# Swaps in a minibinder against a DUF4376 domain-containing protein

The binder covered a helical surface of a DUF4376 domain-containing protein, where exposed hydrophobic side chains lay among arginines, glutamates and glutamines.

Target sequence: MTVIRRDTAPADERVAAATAADDRAFRDVVNAERTRRLTLGVDVDIPGYGWVALEGREQDQRGILGLRIEAETRVGDADQTPFPFMDREDVAHSLTPAQMVALARLGQAWVQLVFAASWAIKAADPRPADPTDDALWPPNARRPV

Starting binder, 63 residues: MIEEIAKEAIEAIKKSKTIDSAQEVVVKGVAKLRKEGDPSDKEEIKEISIELIDKVMEVFLNL

Predicted starting complex, target first:
């Protein structure tokens, strides 16, 4: 016996499936917006040095974690050897180990704020109508002109 | 011995509330590995450092 089965599930099961699909779609939109904002990056002002233009892509986040390990090692060894750092705008910097640590901490703090915003949006009740609204996210700050 | 240090660091990363505190765990863990390892462990310590970085990314990229 062949039966065409369109929406033959009980009404409760159809509503649950549609709700789950809507939840996944919403989460995907929020995740895409998070990735977009991380990719745009942020400018940070390092005390005693000046502005550095950071990228926030996943590979940039990994790179800064690695640089922080080495910079903290130099700080602990009282090694003042500077770090070369090429920023998002292709500006070459020469940072002391302490400045490299400061750069990494500023970048990591901003990335965490972006992720925290994405989690807050996903948990919001009611959902924001526009999860891409700038008011919901930390700024992609740029140095003053 | 280096496996034990790595395991302790991974557990501490999982309990961290911020990327900053998790990264402090990584820095201290790598310093301990370098101090307690010998020259033959250099490549394994590098691989563990990458694994710890990956754990920080996993914990703070988890949706």
């Amino acid at each position: 016996m062949t039966v065409i089965r369109r929406d033959t599930a009980p009404a409760d099961e159809r509503v649950a499936a549609a709700t789950a699909a809507d939840d996944r779609a919403f989460r995907d939109v929020v995740n895409a917006e998070r990735t977009r904002r991380l990719t745009l990056g942020v400018d940070v002002d390092i005390p005693g040095y000046g502005w550095v233009a950071l990228e926030g892509r996943e590979q940039d986040q990994r790179g800064i974690l690695g640089l922080r390990i080495e910079a903290e090692t130099r700080v602990g060894d009282a090694d003042q050897t500077p770090f070369p750092f090429m920023d998002r705008e292709d500006v070459a910097h020469s940072l002391t180990p302490a400045q490299m640590v400061a750069l990494a901490r500023l970048g990591q703090a901003w990335v965490q704020l972006v992720f925290a915003a994405s989690w807050a949006i996903k948990a919001a009740d009611p959902r924001p109508a526009d999860p891409t609204d700038d008011a919901l996210w930390p700024p992609n700050a740029r140095r003053p002109v | 011995m280096i496996e034990e240090i790595a395991k302790e660091a991974i557990e501490a990363i999982k309990k961290s509330k911020t990327i900053d505190s998790a990264q402090e765990v990584v820095v201290k863990g790598v310093a301990k590995l370098r101090k307690e390892g010998d020259p033959s462990d250099k490549e394994e310590i590098k691989e563990i450092s990458i694994e710890l970085i990956d754990k920080v990314m996993e914990v703070f990229l988890n949706l």

Every structure here was computed, and every gain, loss or tie is an estimate rather than a measurement.

At the start, the binder's second and third helices met over target L65 and I69, with salt bridges around the edges. Residues below are the binder's unless assigned to the target.

## 1. D20E

D20E was predicted to be an improvement and was carried forward. Early in helix 2, the aspartate had formed salt bridges with target R68 and R105. The longer glutamate lay against target A109 and Q112 instead, while E24 picked up target R105. The extra methylene may have added surface contact while a neighbour handled the charge.

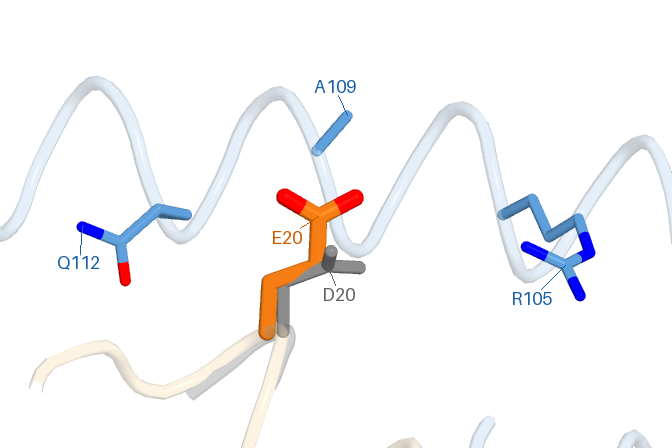
D20E with target R105, A109 and Q112, the old binder overlaid on the new pose: old side chain gray, new one orange, target residues blue. Only one of the repeated predictions is pictured each time, with dashes for its possible hydrogen bonds; the text goes by what most predictions agree on, which may be fewer bonds.

## 2. Q23T and V30F

With Q23T and V30F, the target was expected to be held more weakly. In helix 2, threonine kept target L65 but traded target Q108 for R68, and phenylalanine only grazed target I69, where valine had rested. The pose shifted, suggesting a poorer fit, though neither swap could be singled out.

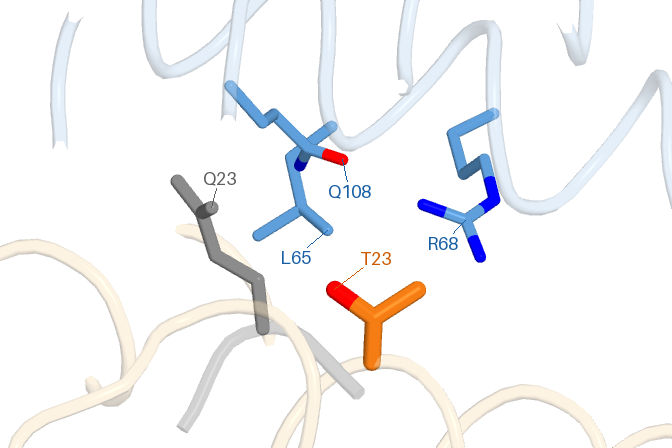
Q23T with target L65, R68 and Q108.

## 3. I19L

One would have expected the I19L variant to bind more weakly than the best design so far. Leucine kept the backbone hydrogen bond to target Q112, but its side chain moved from that residue to target V111. T18 and E20 also lost their packing on target Q112, so isoleucine's branching probably seated this end of helix 2 better.

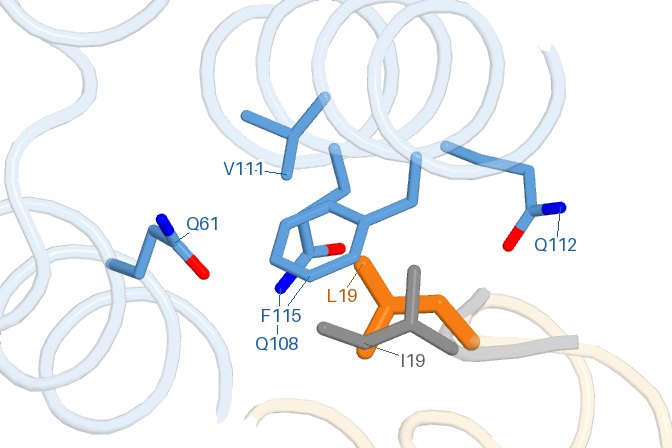
I19L with target Q108, V111, Q112 and F115.

## 4. E24M, R34Q and D54E

Together, E24M, R34Q and D54E were a large predicted setback. Methionine gave up salt bridges to target R68 and R105, and glutamine lost the salt bridge to target E70 and hydrogen bond to target T73. E54, in helix 3, still paired with target R62. Lost charge pairing was a plausible cause, but no swap was isolated.

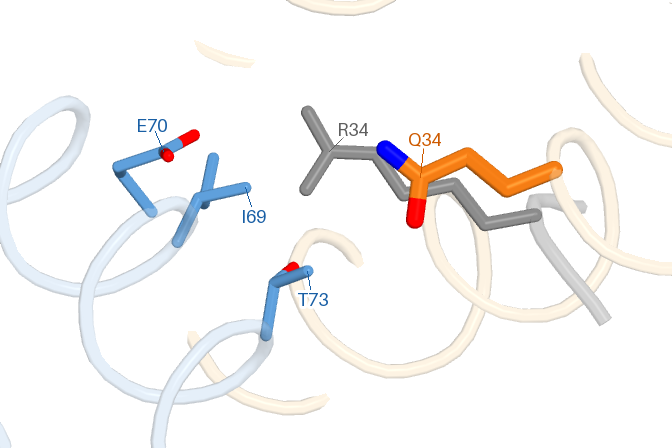
Binder R34Q with target I69, E70 and T73.

## 5. E24H

Adopting E24H was predicted to loosen the hold on the target greatly. Histidine replaced the salt bridges to target R68 and R105 with a hydrogen bond to the former, and E20 came away from target A109 and Q112. The ring may have sat awkwardly beside the arginines and disturbed nearby packing.

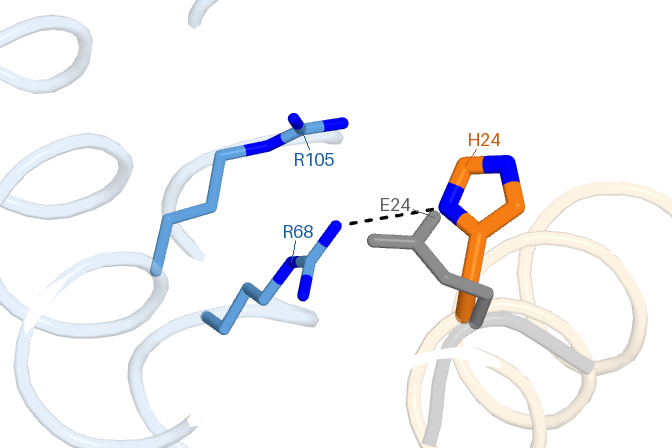
E24H with target R68 and R105.

## 6. Q23N

The Q23N variant was expected to bind about as tightly as the best design so far and was not kept. The shorter amide still touched target L65 and now hydrogen-bonded to target Q108. E20 exchanged its packing for salt bridges with target R68 and R105, apparently an even trade here.

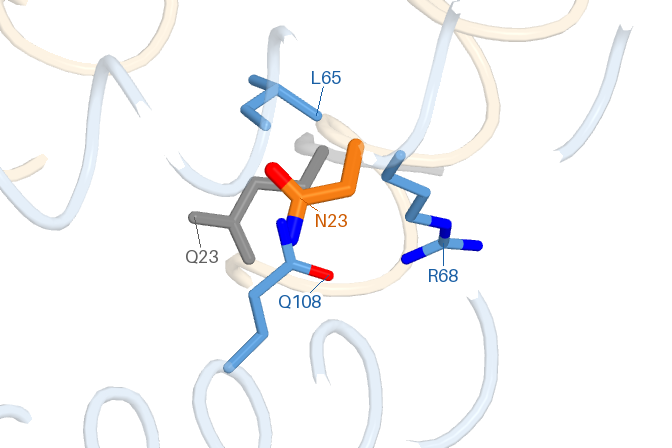
Q23N with target L65, R68 and Q108.

## 7. Q23R, E24L and L63I

Q23R, E24L and L63I amounted to a large computed setback. Arginine kept glutamine's packing partners, but leucine could not pair with the target's arginines. At the C-terminus, isoleucine lost a backbone hydrogen bond to target R34, and elsewhere I19 lost its bond to target Q112. The damage could not be assigned to one swap.

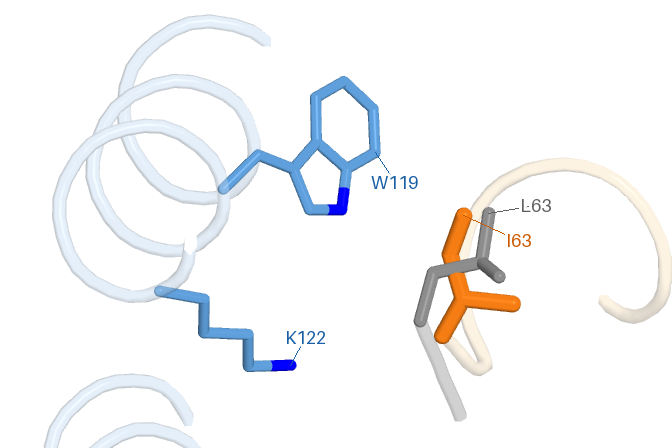
L63I with target W119 and K122.

## 8. T18D and L61E

With T18D and L61E, the target was predicted to be held more tightly, and both were carried forward. In the loop before helix 2, aspartate kept threonine's contact with target Q112 and added target W119. Late in helix 3, glutamate stopped packing on target E58, a fellow acid, but retained the backbone bond to target R34. The tryptophan contact may have helped, though neither swap was tested alone.

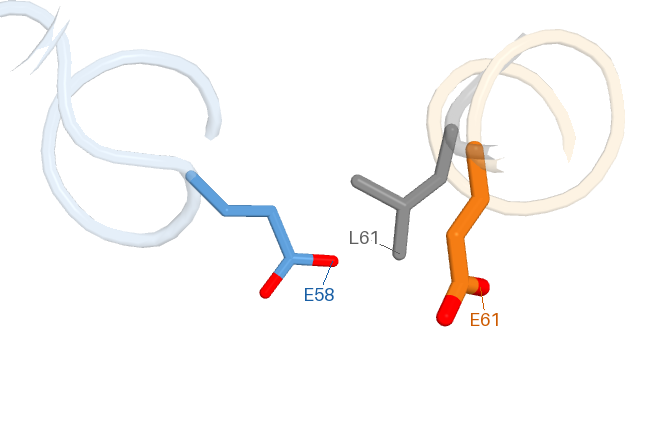
Binder L61E with target E58.

## 9. E24G, D54N and E61Y

One would have expected the variant with E24G, D54N and E61Y to bind more tightly, and it became the best design so far. Glycine and asparagine surrendered salt bridges to target R68, R105 and R62. Tyrosine, however, kept the backbone bond, spread across target L38, E58 and F115, and hydrogen-bonded to target Q61. A ring with a polar tip suited this mixed patch and plausibly drove the gain, although the swaps came together. Evidently those salt bridges were dispensable in this setting.

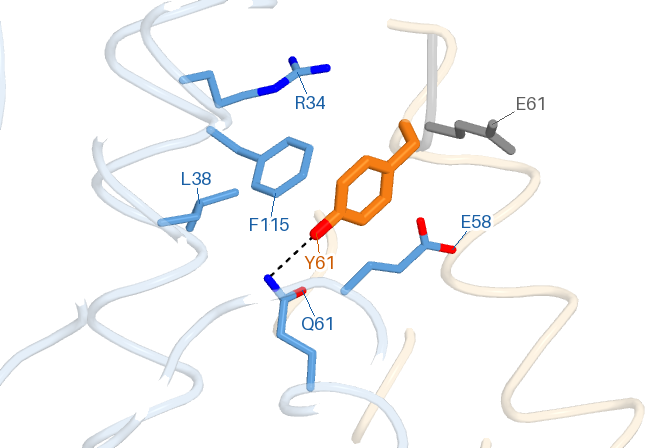
Binder E61Y with target R34, L38, E58, Q61 and F115.

## 10. V27W and L63Y

V27W with L63Y was a large setback in the modelling. Midway along helix 2, tryptophan touched target I69 and E72, where valine had touched target R68 and E72. Tyrosine kept the terminal backbone bonds but lost leucine's packing on target W119, as did D18. Either bulky ring may have fitted poorly.

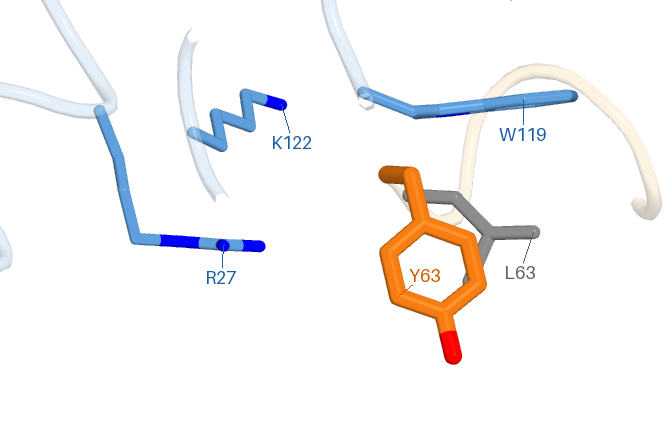
L63Y with target R27, W119 and K122.

## 11. V30I, Y61L and L63R

Adopting V30I, Y61L and L63R was expected to weaken the hold sharply. I30 and R63 preserved their predecessors' contacts. Leucine at 61 stayed on target E58 but lost target L38, F115 and the hydrogen bond to target Q61, making tyrosine's removal the leading suspect.

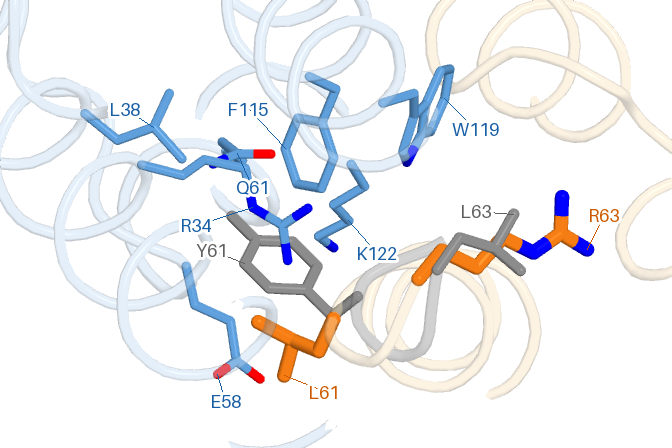
Binder L63R and Y61L with target R34, L38, E58, Q61, F115, W119 and K122.

## 12. Y61R and L63M

The variant with Y61R and L63M was predicted to bind about as tightly as the best design so far, which stayed in place. Arginine kept the backbone bond to target R34 and formed a salt bridge with target E58, perhaps offsetting both the lost ring and the like charge of target R62 nearby. Methionine met target W119 through a backbone hydrogen bond instead of packing.

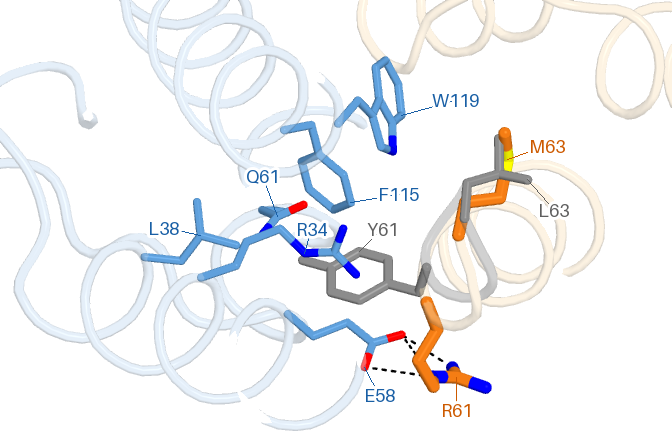
Binder Y61R and L63M with target R34, L38, E58, Q61, F115 and W119.

## 13. Y61N

Y61N was computed to be a large setback. Asparagine offered only a hydrogen bond to target E58, losing tyrosine's packing and its bonds to target R34 and Q61. This single swap showed that the position mattered, and suggested that a short amide could not span the patch.

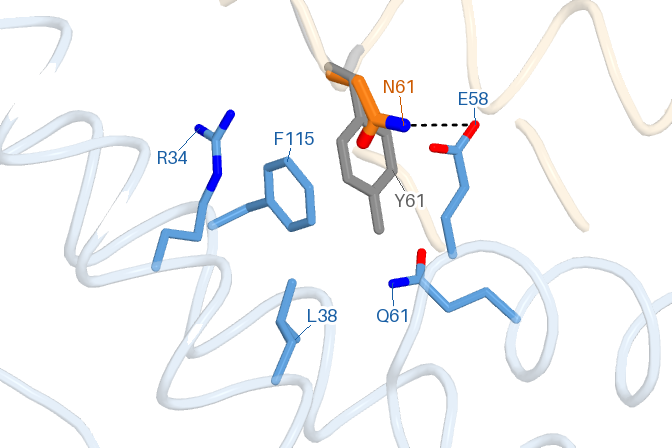
Binder Y61N with target R34, L38, E58, Q61 and F115.

## 14. Q23Y

With Q23Y, the target was predicted to be held far more weakly. Tyrosine touched target L65 and Q108 just as glutamine had, so local contacts did not explain the drop. Farther off, D18 left target W119, Y61 left target L38, and L63 lost its bond to target R34, hinting that the ring had nudged the whole binder.

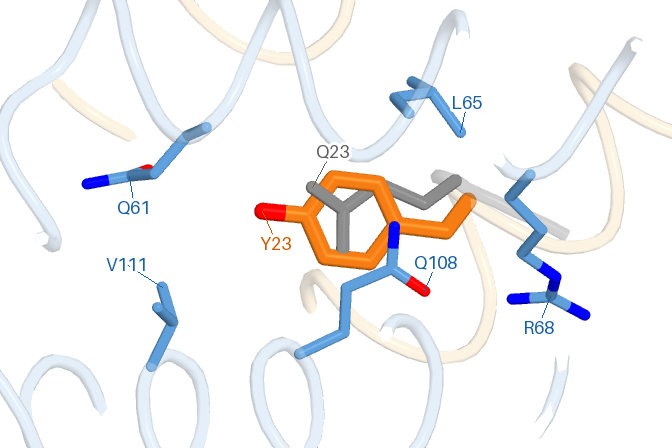
Q23Y with target L65, R68, Q108 and V111.

## 15. D18T, G24E and S49T

One would have expected the variant with D18T, G24E and S49T to bind about equally tightly, and it was not kept. T18 lost target W119, E24 restored the salt bridges to target R68 and R105, and T49 in helix 3 merely brushed target I69. The changes may have cancelled, or each mattered little.

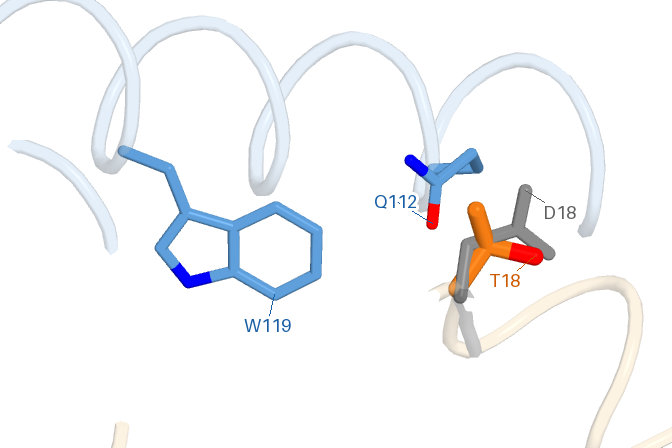
D18T with target Q112 and W119.

## 16. E20Q and R34I

E20Q with R34I was a large predicted setback. Glutamine moved from target A109 and Q112 to target Q108 and the backbone of target R105. Isoleucine, late in helix 2, could not reproduce arginine's polar bonds to target E70 and T73. Both variants lacking that arginine fared badly, though each carried other swaps.

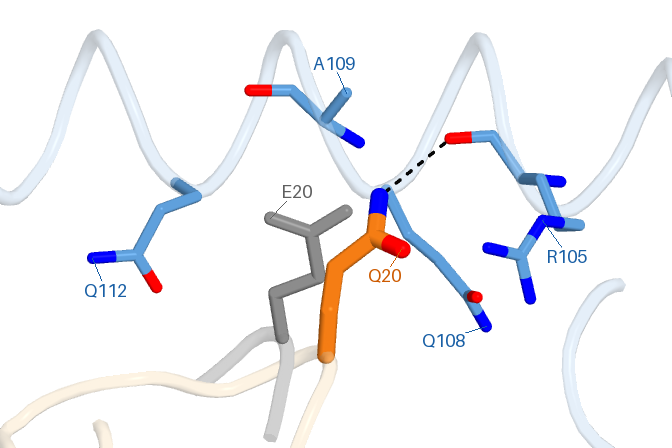
E20Q with target R105, Q108, A109 and Q112.

## 17. K17R and E20R

Adopting K17R and E20R was expected to weaken the hold. In the loop, R17 gained packing on target W119 and a backbone bond to target Q112. R20, however, only skimmed glutamate's former partners, and I19 lost packing on target Q112 and F115. A positive charge near the target's arginines may have been unwelcome.

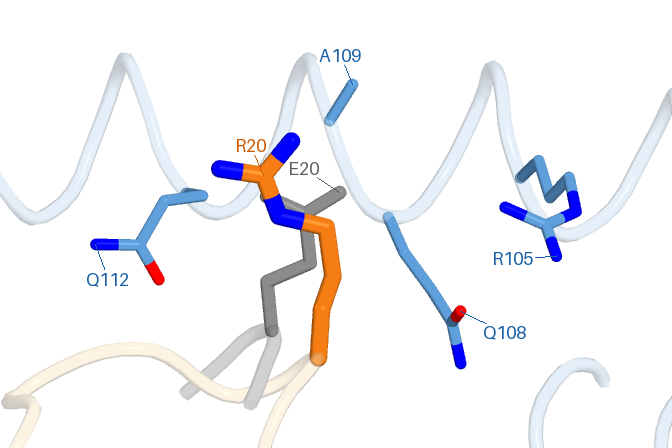
E20R with target R105, Q108, A109 and Q112.

## 18. N54S and L63R

The variant with N54S and L63R was predicted to match the best design so far and was not adopted. Serine gained a hydrogen bond to target R62, while arginine stayed against target W119 but lost the backbone bond to target R34. This tolerance of L63R pointed further toward Y61L in variant 11.

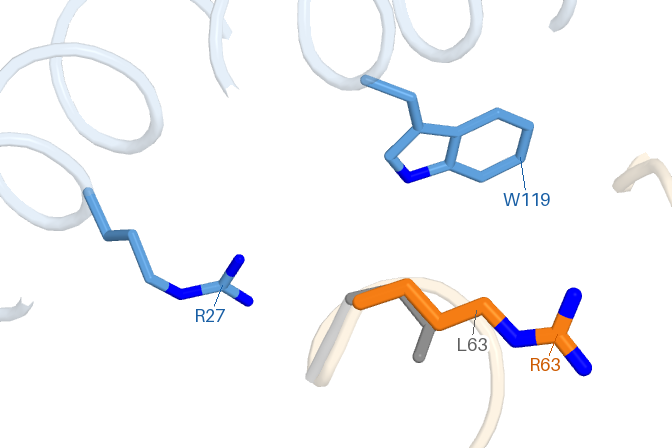
L63R with target R27 and W119.

## 19. F60H

F60H was a large computed setback. Near the end of helix 3, phenylalanine had rested on target W119, which the smaller, more polar histidine scarcely reached. D18 and E20 lost packing too. The tryptophan seemed to need a hydrophobic partner here.

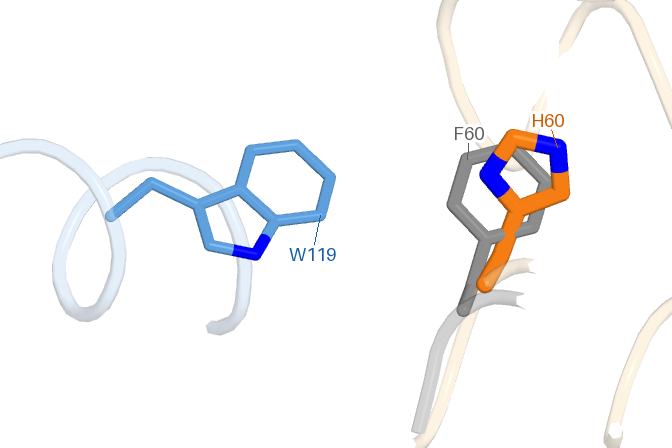
F60H with target W119.

## What the target wants

The best design overall was variant 9, which carried T18D, D20E, E24G, D54N and L61Y. It was predicted to bind far better than the start, with a confidently modelled interface.

Final binder: MIEEIAKEAIEAIKKSKDIESAQGVVVKGVAKLRKEGDPSDKEEIKEISIELINKVMEVFYNL

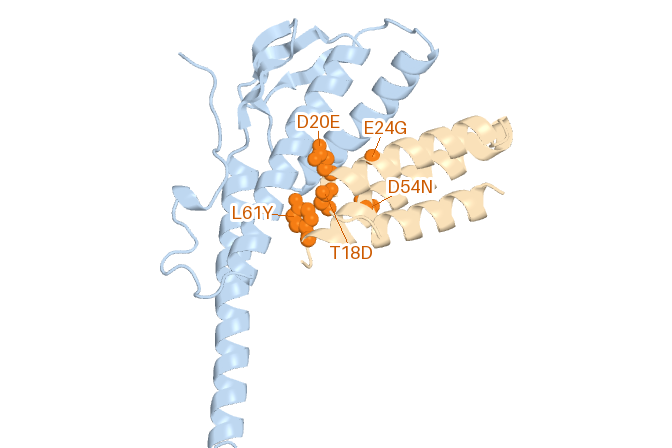
The final complex, target pale blue and binder pale orange, with side chains that differ from the start as orange spheres.

The predictions favored an aliphatic centre, with V26, V30 and I53 over target L65 and I69, flanked by V27 and M57. At the start of helix 2, they favored isoleucine at 19 and glutamate at 20 around target Q112, with a modest amide at 23. At the end of helix 3, they favored phenylalanine at 60 against target W119 and tyrosine at 61 across target L38, E58, Q61 and F115, although arginine at 61 held level alongside L63M.

Binder R34 looked worth keeping for its bonds to target E70 and T73, whereas the salt bridges from 24 and 54 appeared optional, and 63 accepted some variation. The clearest swaps to avoid were leucine at 19, tyrosine at 23, histidine at 24 or 60, and asparagine at 61. Large rings at 27 and 30 were also suspect, though tested only in combination.